# Mutating a nanobody against Arp2/3 complex subunit 5

The target was actin-related protein 2/3 complex subunit 5 from Dimargaritaceae.

Target sequence: MAHRQIDVDILNNDRYIDEFEALSTQTPEEVEAQVQNKASTVRSALTRGNVQEALHLALENPPFGNRFASAQHLNGQLVMDVLSSTKTSDILSTVQALSQDEVDVLTKYIYHGLAHPATYNCGILLAWHEKVTEVGGLGTLVRMLTDNKALNA

Starting nanobody, numbered sequentially: QVQLVESGGGLVQAGGSLRLSCAASGRTDSIIVTGWFRQAPGKEREFVAAILGFDGSTYYADSVKGRFTISRDNAKNTVYLQMNSLKPEDTAVYYCAALSAETVSGFDPLPFAYWGQGTQVTVSS

This is the structural model for those sequences.
């Protein structure tokens, strides 16, 4: 019996097929290796003093998903390293250089850190949260609450 | 795990007031944002109000500013939406949502949203 018919159009939908293939083809080890490669480029940018480049790199292709715990932890550490390395006076201009998607990803990392104060420096995170809220406004908060793709059961 | 239960909905005349409650249970210490959304028949779900857990900051949709107030009682793990000067346009199912740092596996560092089942608010003209 055909499922609740997956129309031929749905099977040929590039978005549906790409999402399925991405979810099915990457192993946790492959994703971790990708983040390890990213880590070297982020740290190189930080060594050169280019925190804007470092942040763009750290926020690129975030390793979301329950399967990728090691990669998620490493990428979170990279983000926090960049945040800690940025002068307070440069935070606003650094956030202003980000795309909306990057602001959304950054906000997820900030909220994660604020919920784990035994692990993360909340003074730094609150300073970044202030500027992220100034730039991203209400839309960022709404998107945080309504992003149900991984969560709805 | 976090569970959210809304209450306080009902039928009210235009100009009246209602207070909605969102009672949270489970790992409530991990909740960092609680918010209210609403959905009228045939419309997309829209944001109403939110309150941040770490500093109590509040945010409102333009359509409800000055009429609705979100507040929190940490002792009861409950967030309230006081709705005053109600209009027929406020008729909707109201949903509570909470953004939590806790993940299903305990290894995901990113926030996770929980939703209640909703409570009906009907404002008659």
């Amino acid at each position: 019996m055909a499922h609740r018919q997956i129309d031929v159009d749905i099977l040929n939908n590039d978005r549906y097929i790409d999402e399925f293939e991405a979810l099915s083809t990457q192993t946790p080890e492959e994703v971790e290796a990708q983040v390890q490669n990213k880590a070297s480029t982020v740290r190189s940018a930080l060594t050169r003093g280019n925190v804007q480049e470092a942040l763009h790199l750290a926020l690129e292709n975030p390793p979301f998903g329950n399967r990728f715990a090691s990669a998620q932890h490493l990428n979170g550490q990279l983000v926090m390293d960049v945040l800690s390395s940025t002068k307070t006076s440069d935070i606003l201009s650094t956030v202003q250089a980000l795309s909306q998607d990057e602001v959304d990803v950054l906000t997820k990392y900030i909220y994660h850190g604020l919920a784990h104060p035994a692990t993360y420096n909340c003074g730094i995170l609150l300073a970044w949260h202030e500027k992220v809220t100034e730039v991203g406004g209400l839309g960022t908060l709404v998107r945080m609450l309504t992003d149900n793709k991984a969560l709805n059961a | 795990q976090v569970q959210l239960v809304e209450s306080g909905g009902g039928l009210v005349q235009a100009g009246g007031s209602l207070r909605l409650s969102c009672a949270a249970s489970g790992r409530t210490d991990s909740i960092i944002v609680t918010g209210w959304f609403r959905q009228a028949p045939g419309k997309e779900r829209e944001f109403v109000a939110a309150i941040l857990g770490f500093d109590g900051s509040t945010y409102y949709a333009d359509s409800v500013k000055g009429r609705f107030t979100i507040s929190r009682d940490n002792a009861k793990n409950t967030v309230y939406l006081q709705m005053n000067s109600l209009k027929p346009e406020d008729t909707a199912v109201y949903y509570c949502a909470a953004l939590s740092a806790e993940t299903v596996s305990g290894f995901d560092p990113l926030p996770f949203a929980y939703w209640g089942q909703g409570t009906q608010v009907t404002v008659s003209s």

All structures and effects described here were predicted computationally, and none was confirmed by experiment.

## 1. F107Y

Predicted binding improved with F107Y, and this mutant became the template, the base for subsequent mutations. Phe107 in the binder's CDR3 had rested against target Ala69, whereas the tyrosine only grazed it in a shifted pose. A hydroxyl makes the ring more comfortable near solvent, but the contacts did not explain the gain.

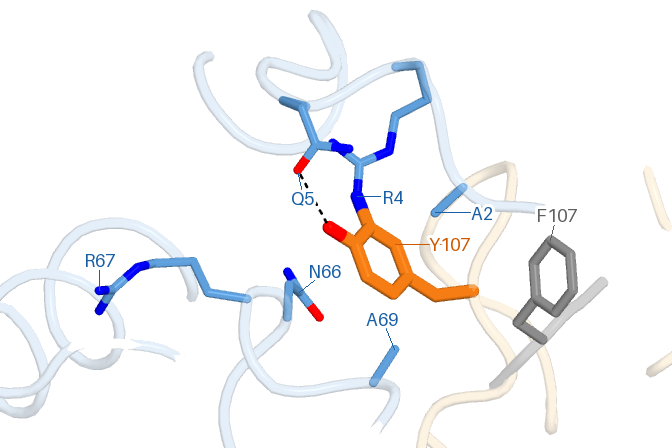
F107Y, with the old side chain in gray, the new one in orange, and target residues including Asn66, Arg67 and Ala69 in blue. The close-ups each come from a single predicted structure, whose polar contacts are dashed; some don't hold up in repeat predictions, and the text doesn't count them.

## 2. P109Q

P109Q was predicted to leave the nanobody binding about as tightly, so the template kept its proline. Pro109 in CDR3 had brushed target Gln72 and His112, and glutamine added equally faint contacts with Gly65, Asn66 and Ala69. The pose shifted and the backbone of binder Ala113 gained a hydrogen bond to target Asn148, without net benefit.

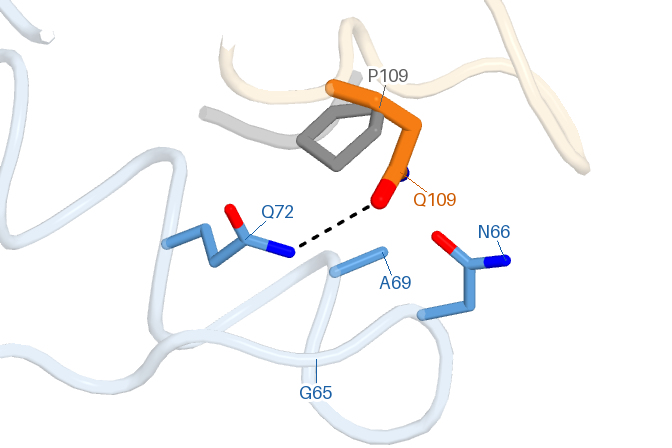
P109Q beside target Gly65, Asn66, Ala69 and Gln72.

## 3. I32E+F112D

Against the template, I32E+F112D lost heavily on predicted affinity and was dropped. In CDR1, Glu32 lay against target Tyr111 and Ala115, as the isoleucine had. In CDR3, Asp112 gave up the phenylalanine's light contacts with target Tyr16, Lys149 and Ala150. The pose shifted, and binder Leu52 took over from Leu99 in touching target Tyr111. Placing a carboxylate against a largely nonpolar patch may have been costly, but the two mutations' effects could not be separated.

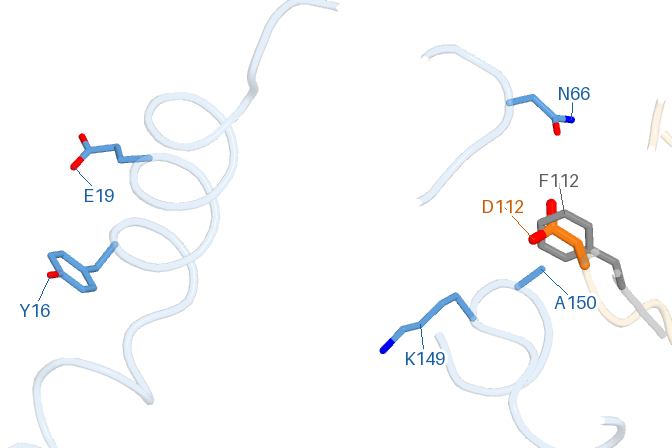
F112D with target Tyr16, Glu19, Lys149 and Ala150.

## 4. Y59G+G106Q

Computationally, the binder carrying Y59G+G106Q bound far less favorably than the template and was discarded. Framework Tyr59 had covered target Thr133, Leu138 and Leu141, while Gly106 in CDR3 had no consistent partner. The mutant could not be placed reliably on the target. Stripping a ring from that hydrophobic surface was a plausible cause, although the loop may also have needed glycine's flexibility at 106.

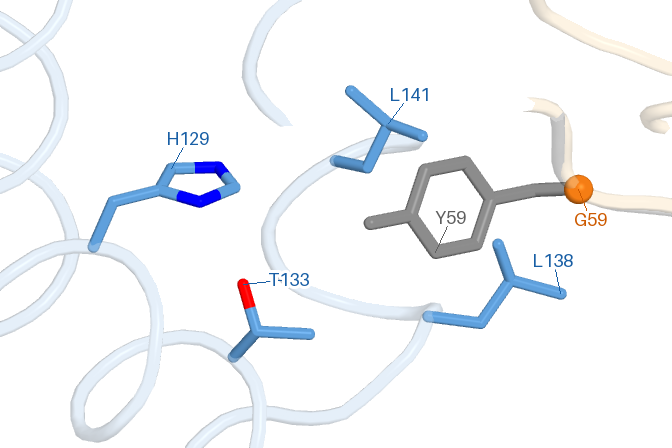
Y59G laid onto the earlier template's pose, with target His129, Thr133, Leu138 and Leu141.

## 5. A97M+F112M

A97M+F112M made the nanobody a much poorer binder in the prediction, and the template stood. These CDR3 positions had been peripheral, with Ala97 just reaching target Leu145 and Phe112 skimming Tyr16, Lys149 and Ala150. The mutant docked differently, setting Met97 near target Leu126 and Met112 against Leu141. The original arrangement may have lacked room for a long side chain at 97, though this pair alone could not establish that.

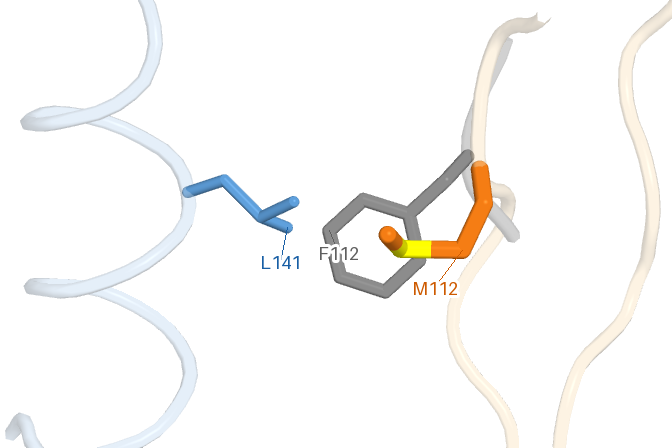
F112M beside target Leu141, with the old binder laid onto the new pose.

## 6. F112M

Predicted binding held with F112M alone, and the template was unchanged. Met112 exchanged the ring's glancing contacts for a firmer one with target Asn152, and binder Trp115 gained a hydrogen bond to the backbone of target Leu145. Since this methionine was tolerated, the previous loss pointed to A97M, either by itself or in combination.

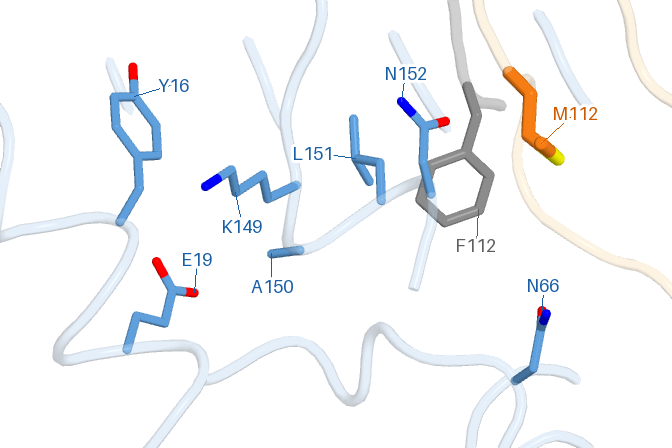
F112M among target Tyr16, Lys149, Ala150, Leu151 and Asn152.

## 7. V33I+A113V

V33I+A113V was expected to leave the nanobody binding more tightly, and both mutations entered the template. Ile33 in CDR1 kept the valine's contacts with target Tyr111, Leu141 and Leu145. Val113 in CDR3 still met target Leu145, but now also formed main-chain hydrogen bonds with Lys149 and Leu151. Valine favors an extended backbone, which may have encouraged pairing with the target's C-terminal strand, although neither mutation was tested alone.

As the pose shifted, binder Ser105 gained a hydrogen bond to target Gln72, and binder Asp108 gained one to the backbone of target Gly65. In the framework, Phe47 reached target Leu141, while Phe37 and Trp115 drew away from target Val142 and Thr146, respectively.

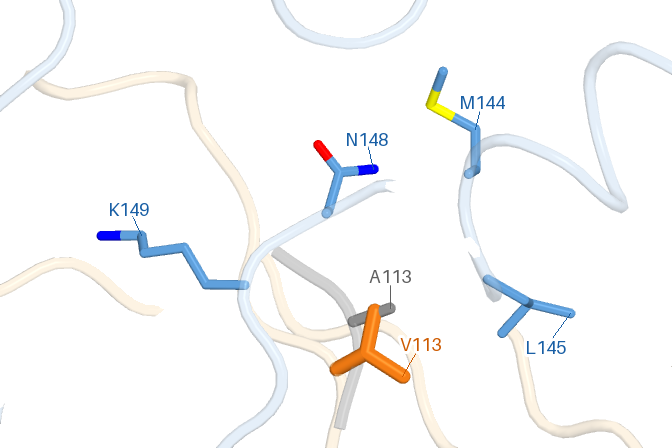
A113V with target Met144, Leu145, Asn148 and Lys149.

## 8. D108S

The D108S mutant lost to the template by a wide margin on computed affinity and was set aside. Asp108 in CDR3 had hydrogen-bonded to the backbone of target Gly65 and engaged Gln72 through both side chain and main chain. Serine retained none of this and merely brushed target His112. The pose shifted, and the bond between binder Ser105 and target Gln72 also disappeared. Serine probably lacked the reach and charge to sustain this polar network.

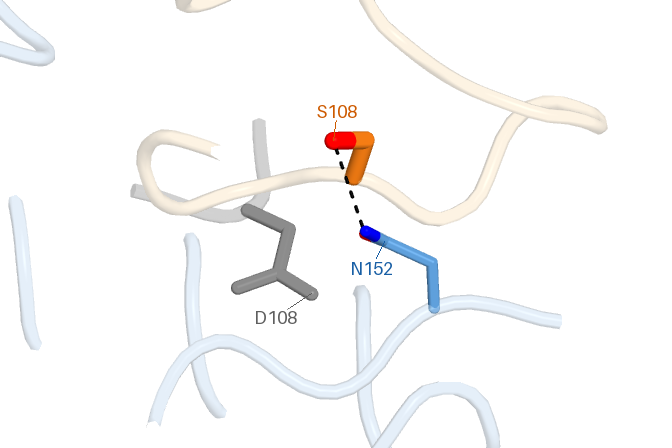
D108S with target Asn152, the old binder laid onto the new pose.

## 9. D108Y

In the calculation, the binder carrying D108Y compared very unfavorably with the template, so Asp108 stayed. Tyrosine made only marginal contact with target Gly65 and Asn66, replacing none of the aspartate's hydrogen bonds. In the shifted pose, target Gln72 also lost its bond to binder Ser105 and its contact with binder Tyr107. Bulk was apparently no substitute for a compact carboxylate.

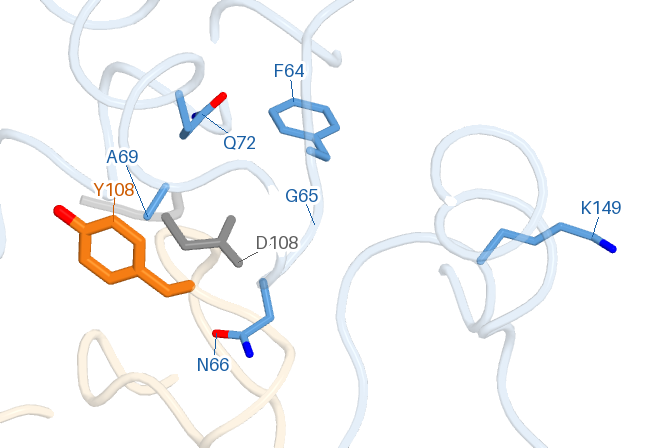
D108Y near target Phe64, Gly65, Asn66 and Gln72.

## 10. F112L

F112L made the modelled nanobody bind better and was carried forward. Phe112 had by now settled against target Lys149 and Leu151, and leucine kept only the Leu151 contact. Binder Val113 gained contact with target Asn148, and binder Phe37 recovered target Val142. The smaller side chain may have let its neighbors seat more comfortably. The gain came even though binder Leu110 left target Lys149 and binder Asp108 lost its side-chain bond to target Gln72, suggesting that this bond was dispensable.

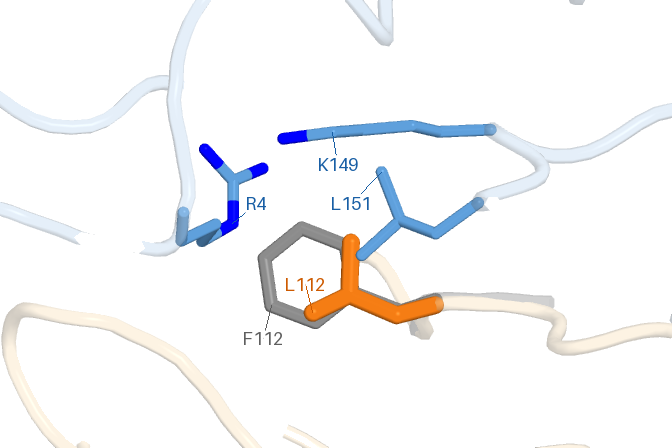
F112L with target Arg4, Lys149 and Leu151.

## 11. Y107R

Predicted binding worsened with Y107R, which was not retained. In this template, Tyr107 lay across target Ala69, Gln72 and His73 on one helix. Arginine kept Ala69 and His73 and made a main-chain hydrogen bond to target His112, but lost Gln72. Binder Ser105 and Asp108 also loosened their hold on that glutamine. A flat ring probably supported this stretch of CDR3 better than a flexible, charged chain.

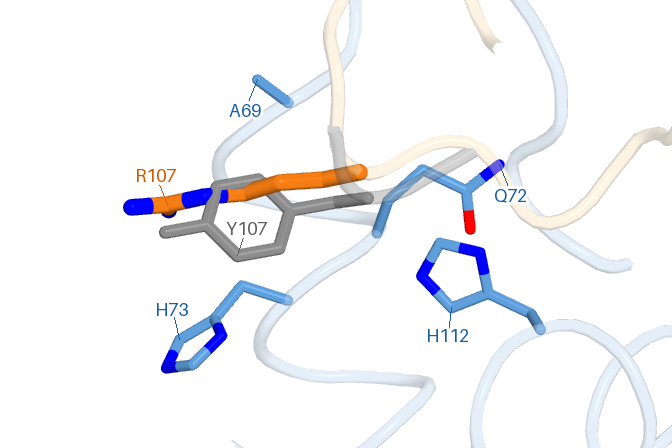
Y107R beside target Ala69, Gln72, His73 and His112.

## 12. Y107Q

Y107Q was predicted to leave the nanobody binding less tightly, and the template kept Tyr107. Glutamine traded the ring's broad contact with the helix for a hydrogen bond to target His73. Binder Asp108 regained its side-chain bond to target Gln72, but binder Ser105 and Pro109 parted from target Ala69 and Lys108, respectively. As with arginine, new hydrogen bonds seemed unable to repay the loss of aromatic packing.

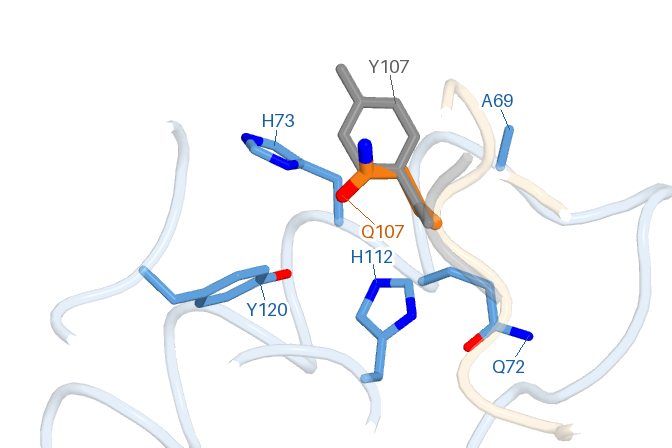
Y107Q with target Ala69, Gln72, His73, His112 and Tyr120.

## 13. L110M

Against the template, L110M tied on predicted affinity and was not adopted. Leu110 in CDR3 had nestled among target Tyr16, Phe20, Phe64 and Lys108, whereas methionine held only Phe64. That the other contacts went at no evident cost suggested that a hydrophobic side chain reaching Phe64 was sufficient.

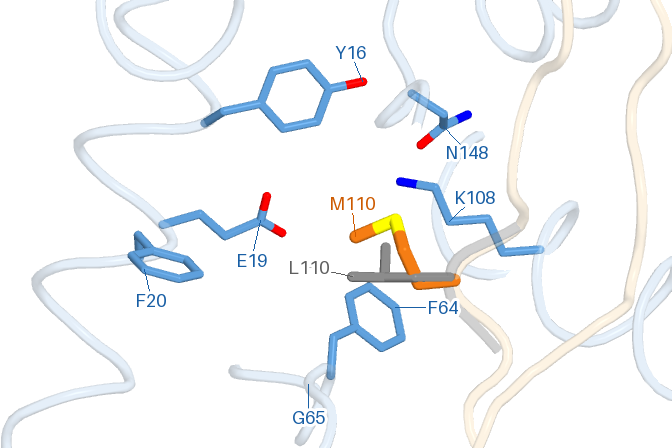
L110M among target Tyr16, Phe20, Phe64 and Lys108.

## 14. D108G

Computationally, the binder carrying D108G bound much less favorably than the template and was dropped. Glycine made main-chain hydrogen bonds to target Gln72 and His112 but had no side chain to offer Gly65. The pose shifted, binder Tyr107 moved from target Gln72 toward Asn66, and binder Ser105 lost its bond to Gln72. Serine, tyrosine and glycine had each broken both the Gly65 bond and the Ser105 bond, implying that the aspartate organized this part of the loop.

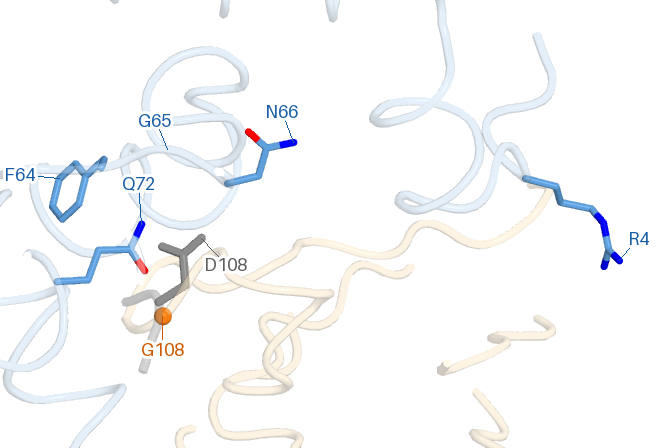
D108G near target Phe64, Gly65, Asn66 and Gln72.

## 15. L110F

L110F made no real difference to predicted binding, so Leu110 remained. Phenylalanine preserved the contacts with target Tyr16, Phe20, Phe64 and Lys108 and extended to Asn148 and Ala150. Binder Leu99 switched from target Tyr111 to Leu145, and binder Asp108 recovered its side-chain bond to target Gln72. Taken with methionine, this suggested a site tolerant of different hydrophobic shapes, with little reward for extra bulk.

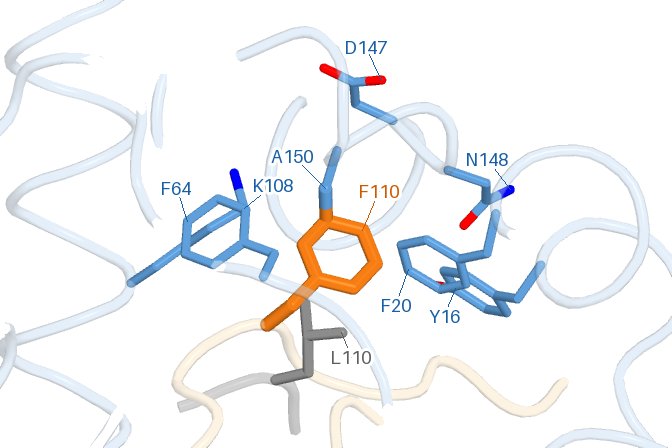
L110F with target Tyr16, Phe20, Phe64, Lys108, Asn148 and Ala150.

## The final design

The best design was mutant 10, carrying V33I+F107Y+F112L+A113V. It was predicted to bind far better than the starting nanobody, with a confidently modelled interface.

Final sequence: QVQLVESGGGLVQAGGSLRLSCAASGRTDSIIITGWFRQAPGKEREFVAAILGFDGSTYYADSVKGRFTISRDNAKNTVYLQMNSLKPEDTAVYYCAALSAETVSGYDPLPLVYWGQGTQVTVSS

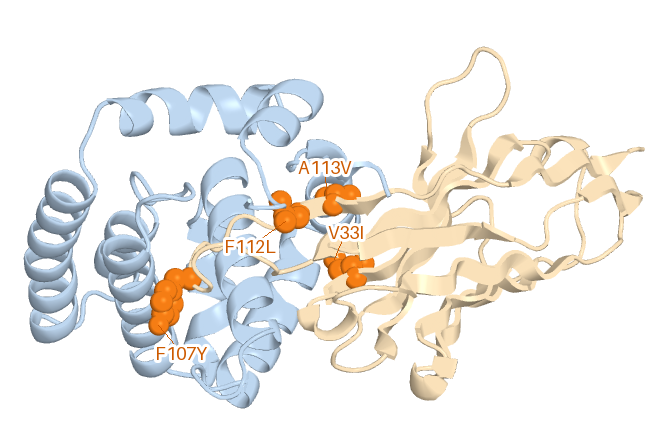
The final complex, with the target in pale blue, the binder in pale orange, and side chains that differ from the start as orange spheres.

## What this target wants from a binder

The predictions favored a broad hydrophobic face against the target's helices. Binder Ile32, Ile33 and Leu99 gathered around target Tyr111, while framework Phe37, Phe47 and Tyr59 covered the surface formed by target Leu138, Leu141, Val142 and Leu145.

In CDR3, the clearest preference was for aspartate at 108, bonded to the backbone of target Gly65, with binder Ser105 holding target Gln72. Position 107 favored an aromatic ring, tyrosine over phenylalanine, while 110 accepted leucine, methionine or phenylalanine. Leucine was preferred at 112, beside a Val113 whose backbone paired with target Leu151, though that valine's benefit was seen only together with Ile33.

The predictions argued against replacing Asp108 or putting a flexible polar side chain at 107. On the less certain evidence of paired mutations, they also disfavored methionine at 97, acidic residues at 32 and 112, and Y59G+G106Q. Additional contacts or hydrogen bonds were not in themselves a reliable sign of better predicted binding.